Side-chain replacements in a nanobody against a Phenylobacterium copper-binding protein

A glutamate on a short helix stands out in this site, a negative charge set among valines, prolines and other nonpolar residues. The target is a copper-binding protein from Phenylobacterium, and the binder is a nanobody. All structures and binding outcomes here were predicted by a computer model, not measured.

Target sequence: MSSIFGVGVVQAIDVPGGRVTIAYEPIEGINWPAGTMPFQVAKSALLEGVVPGEKVRFRLESQQIADLKPFTPGQNAQGQTPSDRSAAANGAGRRQ

Starting nanobody: EVQLVESGGGLVQPGGSLRLSCAASGFTFSDYVMSWVRQAPGKGLEWIGRIGFLGKTKYNPSLESLVTISRDNSKNTLYLQMNSLRAEDTATYYCARGSNTYVPGLGYYNYDVWGQGTTVTVSS

The predicted pose of the binder on its target:
């Protein structure tokens, strides 16, 4: 049994419920159409590593997300990093 | 009422260290990603870093060696430790709560609650 992998954009995170809502792209290996739905996560720690609005890759086991991480580590159209949606300022130099 | 209140700012000499605090109230602190952001006089916002509800951190690469973010969920408090401060670190420092829902169109500013800020001045 191979794992099922998907890609999508996080719409909401429900920490007490252990769920993440993803607007996912079609999963062509199994002919699964695009959709938006909540997924239960196998561990709450998986929710910590992602941010609403971020594109993610996820792995499903038994209809639960068993792995969840950022998919496009480059910048989005607004110039944000994949896991940071806060900074507008550019160019504080590195200090040591 | 949801509130974030920063404290611990003030005047510090170059080379010094400072720890800022952010007291949270009116929401379940342990359910949220928390961040620090600063704004130097006449400049735009600069992201410092974030900390997840289980303590995983990410930092602005240009500040990573100089700052440490921590949280104490039992005290509803977020912290920023800053070391080796220089004049360029003079800024107003804000804590911000990460939204758990995607808000299209905001881009940089997916923080739904902000503190009033605490001012740090680095001067000899």
């Amino acid at each position: 049994m191979s794992s099922i992998f998907g890609v999508g954009v996080v719409q909401a995170i429900d920490v007490p419920g252990g769920r993440v809502t993803i607007a996912y792209e079609p999963i062509e290996g199994i002919n699964w159409p695009a959709g938006t739905m909540p997924f239960q996560v196998a561990k709450s720690a998986l929710l910590e590593g992602v941010v609403p609005g971020e594109k993610v890759r996820f792995r499903l086991e038994s209809q639960q997300i068993a792995d969840l991480k950022p998919f496009t580590p480059g910048q989005n159209a607004q110039g944000q990093t994949p896991s940071d949606r806060s900074a507008a300022a550019n160019g504080a130099g590195r200090r040591q | 009422e949801v509130q974030l209140v920063e404290s611990g700012g003030g005047l510090v000499q170059p080379g010094g260290s400072l720890r800022l605090s952010c007291a949270a109230s009116g929401f379940t602190f342990s359910d949220y990603v928390m961040s620090w952001v600063r704004q130097a006089p006449g400049k735009g916002l600069e992201w410092i870093g974030r900390i997840g509800f289980l303590g995983k951190t990410k930092y602005n690469p240009s500040l990573e060696s100089l700052v440490t973010i921590s949280r104490d969920n039992s005290k509803n408090t977020l912290y920023l430790q800053m070391n080796s401060l220089r004049a360029e670190d003079t800024a107003t420092y804000y804590c911000a709560r990460g939204s758990n829902t995607y808000v299209p169109g905001l881009g940089y500013y997916n923080y739904d609650v902000w503190g009033q800020g605490t001012t740090v001045t680095v001067s000899s």

Residues are numbered sequentially along each chain, without an antibody numbering scheme. In the starting model, the backbone of binder residues Phe53 to Lys56, in the CDR2 loop, hydrogen-bonded to target Glu48. CDR1 lay against target Val15 and Pro16, while CDR3 paired with the target strand at Gln11 and Ile13. Each variant was compared with the parent sequence, meaning the best design up to that point.

The replacement F53L was predicted to destabilize the complex greatly. Binder Phe53 had rested against target Val15, Leu47 and Glu48, and with leucine the model found no reliable binding arrangement. Leucine is also hydrophobic, so the size or flat shape of the ring probably mattered.

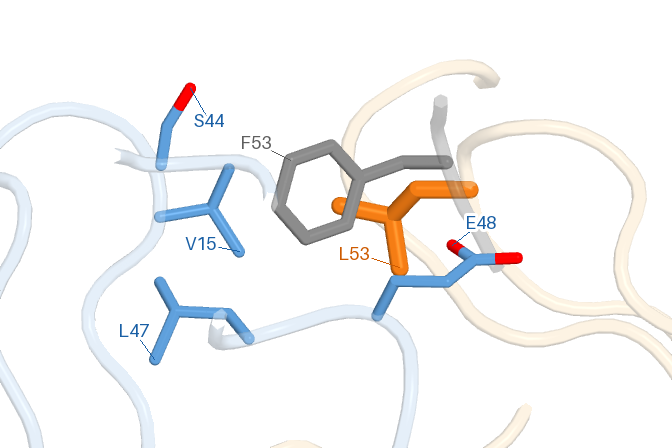
F53L is shown with the old side chain in gray, the new one in orange, and target Val15, Ser44, Leu47 and Glu48 in blue. Each close-up shows one of several predicted models, with close polar atoms joined by dashes; some don't hold up in repeat predictions, and the text doesn't count them.

With F53I, predicted affinity fell. This variant could not be placed on the target with confidence either. Isoleucine branches close to the backbone and may cover the Val15 and Leu47 patch less well than an aromatic ring.

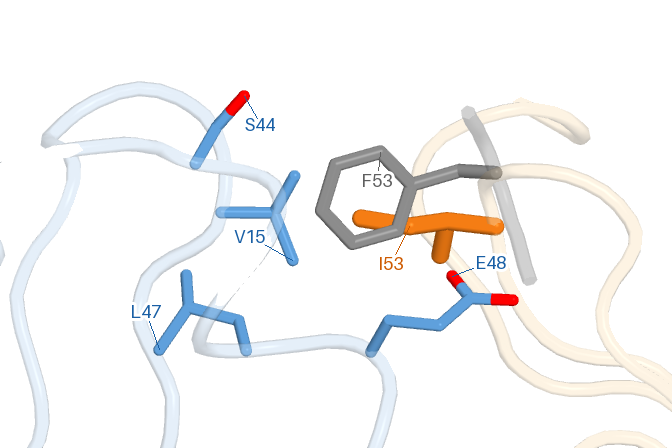
F53I is shown beside target Val15, Ser44, Leu47 and Glu48.

The L54N variant was predicted to bind far worse. Binder Leu54 had leaned on target Ala45 and Glu48, whereas asparagine left the nanobody's position uncertain. The two side chains are similar in size, which suggests that a polar amide suited the alanine methyl and the glutamate's carbon stem poorly.

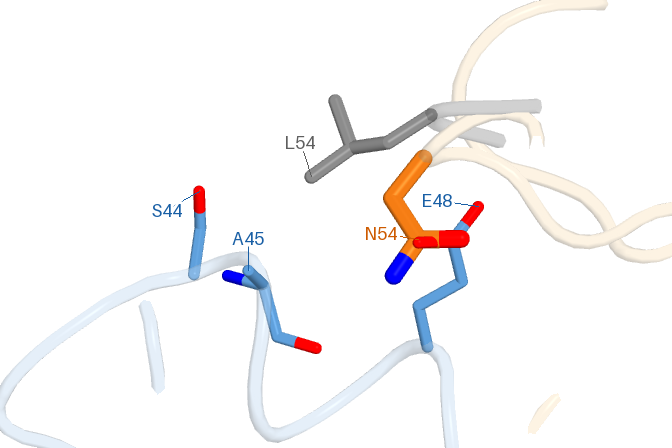
L54N is overlaid on the parent's pose near target Ser44, Ala45 and Glu48.

Y102R, in CDR3, sharply lowered predicted affinity. Binder Tyr102 had made a backbone hydrogen bond with target Gln11 and lain against Gln11, Pro52 and Gly53. No dependable complex emerged with arginine, perhaps because a flexible, charged chain could not substitute for a ring lying against proline and glycine.

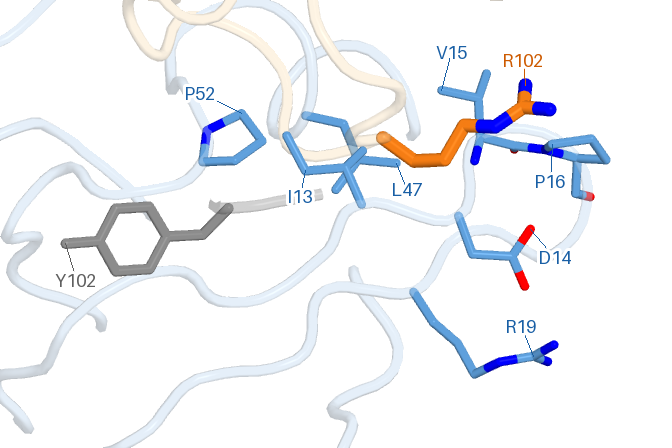
Y102R is overlaid on the parent's pose, with target residues including Ile13, Val15, Pro16 and Pro52.

Together, V33H and Y111N were predicted to stabilize the complex, and this variant became the parent sequence. Binder Val33 had made no consistent contact, but His33 reached target Glu48 and Val51 and hydrogen-bonded to the backbone of Val50. Position 111 had no steady contact before or after. As the nanobody shifted, its Arg50 met target Val51, while Asp31 left target Val15, Asn100 stopped packing against target Ile13, and Phe53 lost its backbone bond to Glu48. Histidine's ability to both pack and hydrogen-bond offers a plausible explanation, although neither replacement was tested alone.

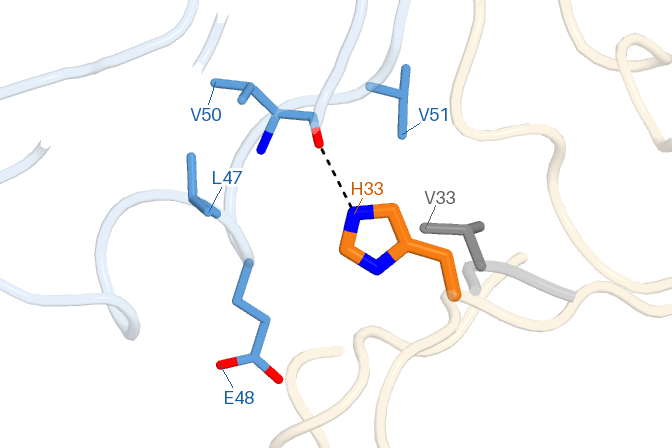
V33H is shown with target Leu47, Glu48, Val50 and Val51.

The R50Y variant was predicted to bind worse than this new parent. Tyrosine touched target Val51 just as arginine had, but the nanobody moved, and its His33 lost both the Glu48 contact and the bond to Val50. Binder Asp31 and Asn100 regained their earlier packing, apparently without making up the difference. A replacement can keep its own contact and still disturb a neighbor's.

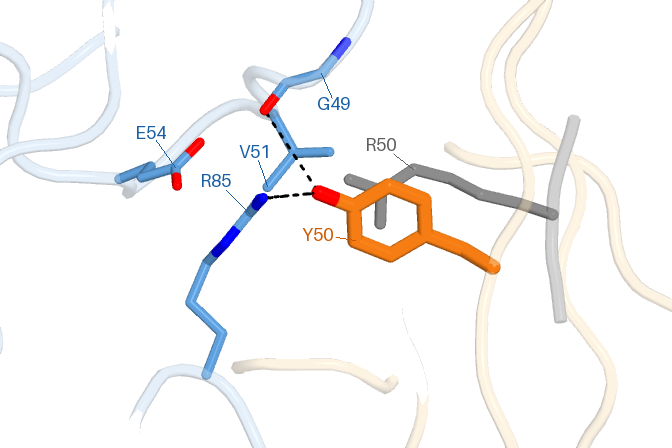
R50Y is shown with target Gly49, Val51, Glu54 and Arg85.

T101N left predicted affinity essentially unchanged and was not kept. Although the binding position shifted, both threonine and asparagine only grazed target Gln11, Ala12 and Pro52, so there was probably little to gain or lose.

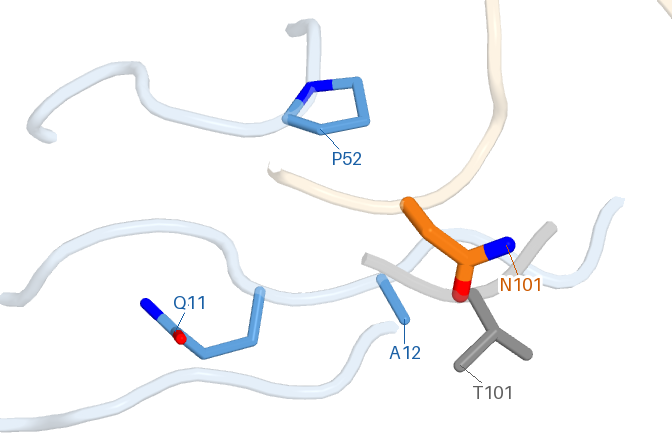
T101N is shown near target Gln11, Ala12 and Pro52.

Combining F53T with Y109L was predicted to destabilize the complex severely, and the model gave no trustworthy placement. Binder Tyr109 had lacked a steady contact, whereas Phe53 had covered target Val15, Leu47 and Glu48. Losing the Phe53 ring would fit the earlier single replacements, though Y109L may have contributed.

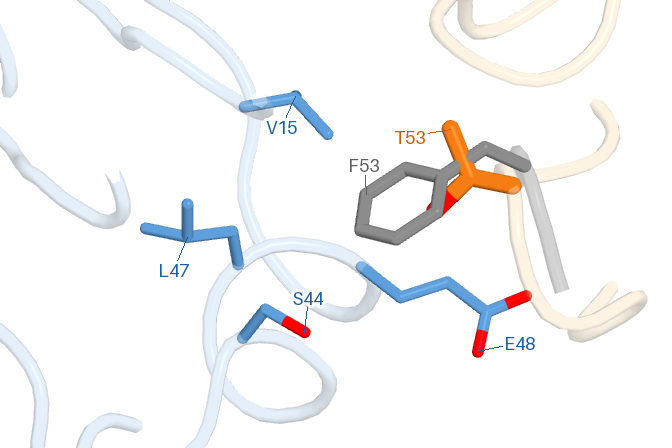
F53T is overlaid on the parent's pose beside target Val15, Ser44, Leu47 and Glu48.

Predicted affinity fell steeply with G52R. Binder Gly52 had only brushed target Glu48, and the variant had no well-defined binding mode. An arginine near a glutamate might look attractive, but there may have been no room for it beside the CDR2 backbone that held Glu48.

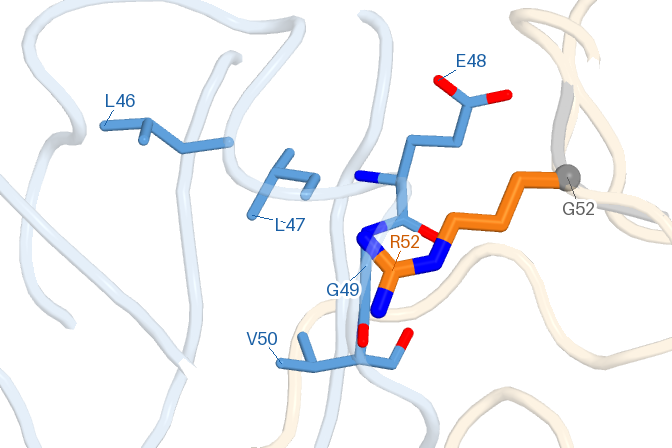
G52R is overlaid on the parent's pose along target Leu46 to Val50.

The K58R variant was predicted to bind about as well as the parent, so Lys58 stayed. The lysine had scarcely reached target Glu54, while arginine formed a salt bridge with it in a shifted complex. Surface salt bridges often yield little because both charges must give up contact with water, which may have been the case here.

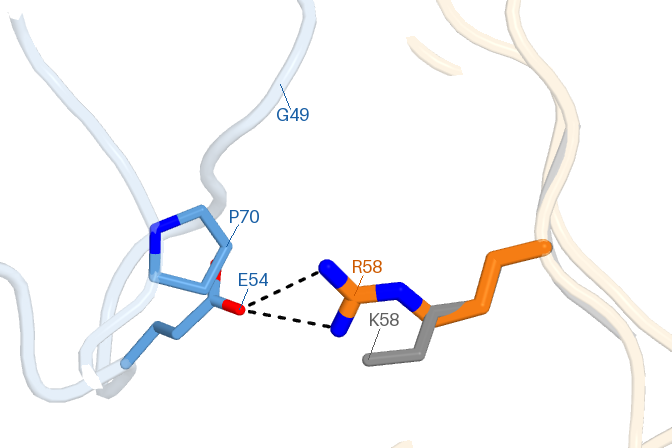
K58R is shown near target Gly49, Glu54 and Pro70, with the old binder overlaid on the new pose.

G55K with Y102H lowered predicted affinity. Binder Lys55 kept the backbone bond to target Glu48. His102 retained tyrosine's contacts and added a hydrogen bond to the backbone of target Gly53, and a shift brought binder Asn100 against target Ile13. These contacts did not explain the decline, and neither replacement could be singled out.

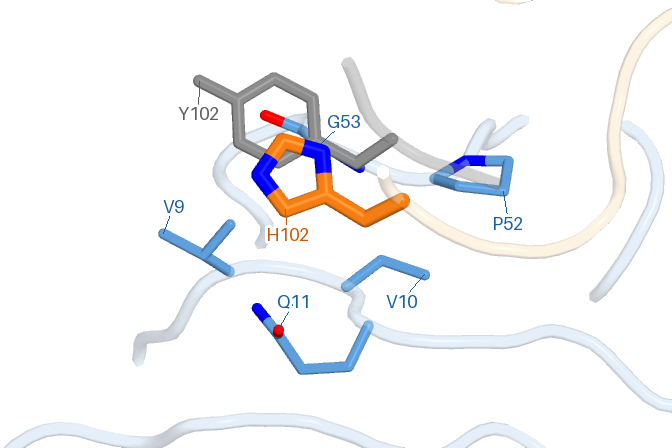
Y102H is shown with target Val9, Val10, Gln11, Pro52 and Gly53.

With D31F, predicted affinity rose, and the replacement was carried forward. Binder Asp31 had touched only target Pro16, while phenylalanine covered Val15 as well. A nonpolar ring probably suited this hydrophobic patch better than a carboxylate did. The nanobody also shifted, bringing its framework Leu45 against target Ala88, Ala89 and Ala92 and taking its His33 and Arg50 off target Val51.

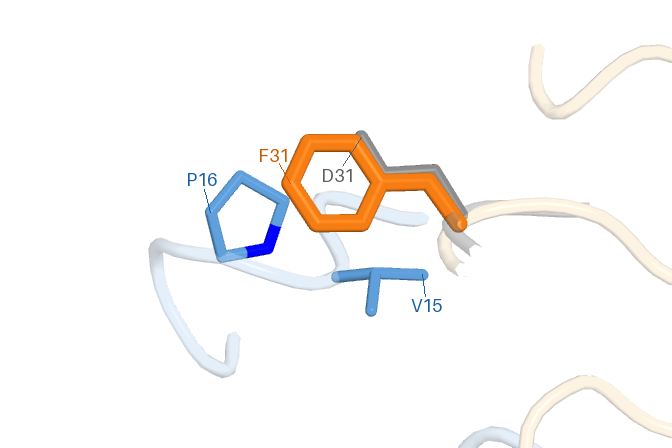
D31F is shown at target Val15 and Pro16, with the old binder overlaid on the new pose.

G98I was predicted to stabilize the complex and joined the parent sequence. Binder Gly98 had made no lasting contact, but isoleucine packed against target Val51, while binder Tyr109 lost a contact with that valine. Binder His33 gained packing against target Ile13 and a hydrogen bond to the Leu47 backbone, and binder Arg50 bonded to the backbone of target Gly49. The added side chain may have filled a gap and steadied its neighbors.

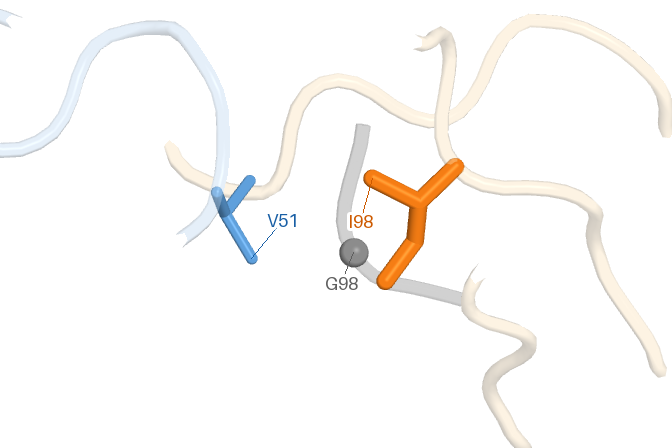
G98I is shown beside target Val51.

A variant carrying F53N and T101L was predicted to bind far worse. Binder Asn53 still reached target Val15 but no longer packed against Leu47 or Glu48, and binder Phe31 slipped off Val15 as the complex shifted. Leu101 remained as marginal as threonine had been. The lost ring was again the likelier cause, although the pair was not separated.

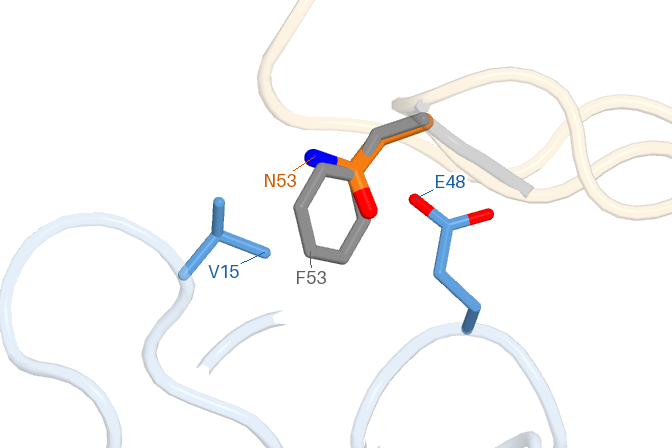
F53N is shown near target Val15 and Glu48, with the old binder overlaid on the new pose.

N100L was predicted to destabilize the complex. In this parent, binder Asn100 both packed against target Ile13 and paired with its backbone, and leucine preserved only the backbone bond. Greater hydrophobicity did not help beside a nonpolar residue, possibly because the shape fitted less well.

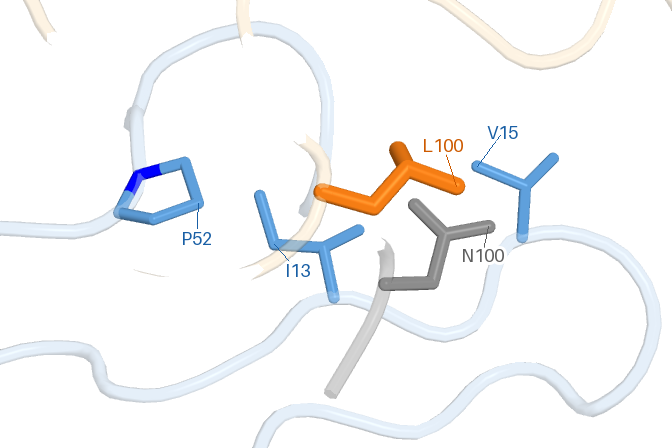
N100L is shown with target Ile13, Val15 and Pro52.

Pairing I98D with L106Y caused a large fall in predicted affinity. Binder Asp98 gave up the packing against target Val51 and merely skimmed Pro52, while Tyr106 lost leucine's faint contact with target Arg94. In the shifted complex, binder Arg50 moved its hydrogen bond from target Gly49 to Val50 and lacked its Val51 contact, and binder Tyr108 settled on target Val51 and Gly53. A charge beside the valine was plausibly costly, but the effect of L106Y was not isolated.

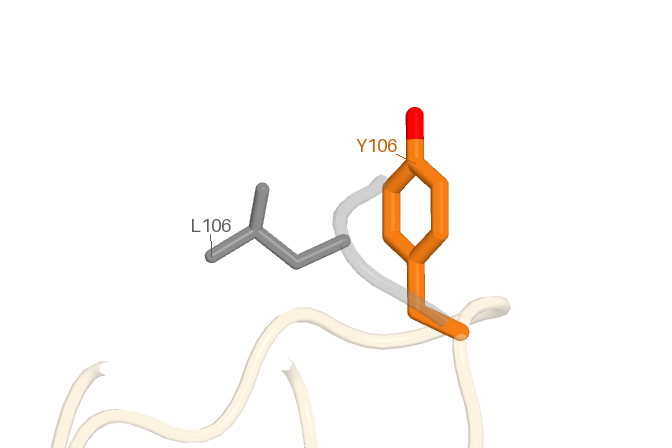
L106Y is shown with the old binder overlaid on the new pose and no target residue close enough to draw.

G52R, repeated in the current parent sequence, was again predicted to bind far worse. Glycine's light touch on target Glu48 once more gave way to an unreliable placement, suggesting that the intervening replacements had made no room for arginine.

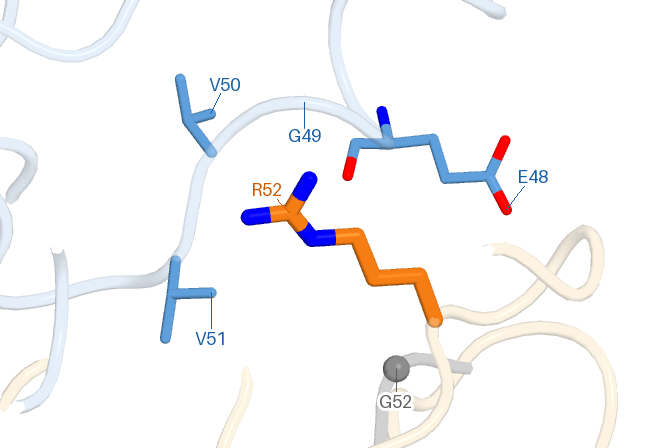
G52R is shown with target Glu48, Gly49, Val50 and Val51.

The best design carried D31F, V33H, G98I and Y111N. It was predicted to bind far better than the starting nanobody, and its interface was modelled with confidence.

Final nanobody: EVQLVESGGGLVQPGGSLRLSCAASGFTFSFYHMSWVRQAPGKGLEWIGRIGFLGKTKYNPSLESLVTISRDNSKNTLYLQMNSLRAEDTATYYCARISNTYVPGLGYYNNDVWGQGTTVTVSS

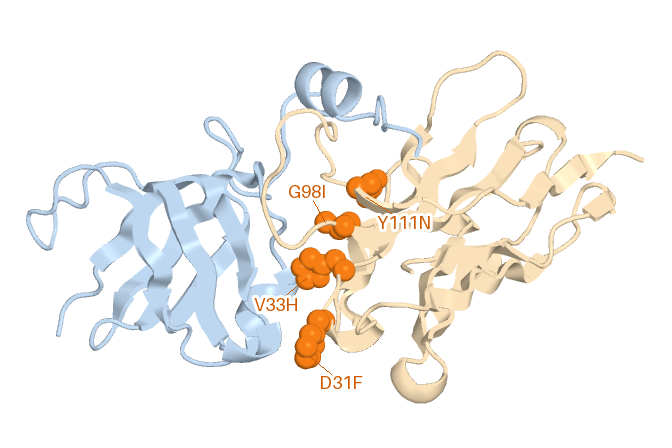
The final complex is shown with the target in pale blue, the binder in pale orange, and the side chains changed by D31F, V33H, G98I and Y111N as orange spheres.

For this target, the predictions favored a binder that holds Glu48 with its CDR2 backbone and covers the nonpolar surface around it. That meant aromatic rings at binder positions 31 and 53 over target Val15, Pro16 and Leu47, leucine at 54 against Ala45, and isoleucine at 98 against Val51. Histidine at 33 and arginine at 50 supplied hydrogen bonds to the target backbone, with Arg50 also forming a salt bridge to target Glu54. Binder Asn100 and Tyr102 combined strand pairing with close packing.

The predictions argued against losing the ring at 53, placing a bulky arginine at 52, or putting polar or charged groups against the nonpolar patches. They also disfavored tyrosine at 50, leucine at 100 and arginine at 102, and gave no reward for an added salt bridge at 58. They preferred nonpolar side chains shaped to each patch, with the surrounding hydrogen bonds preserved.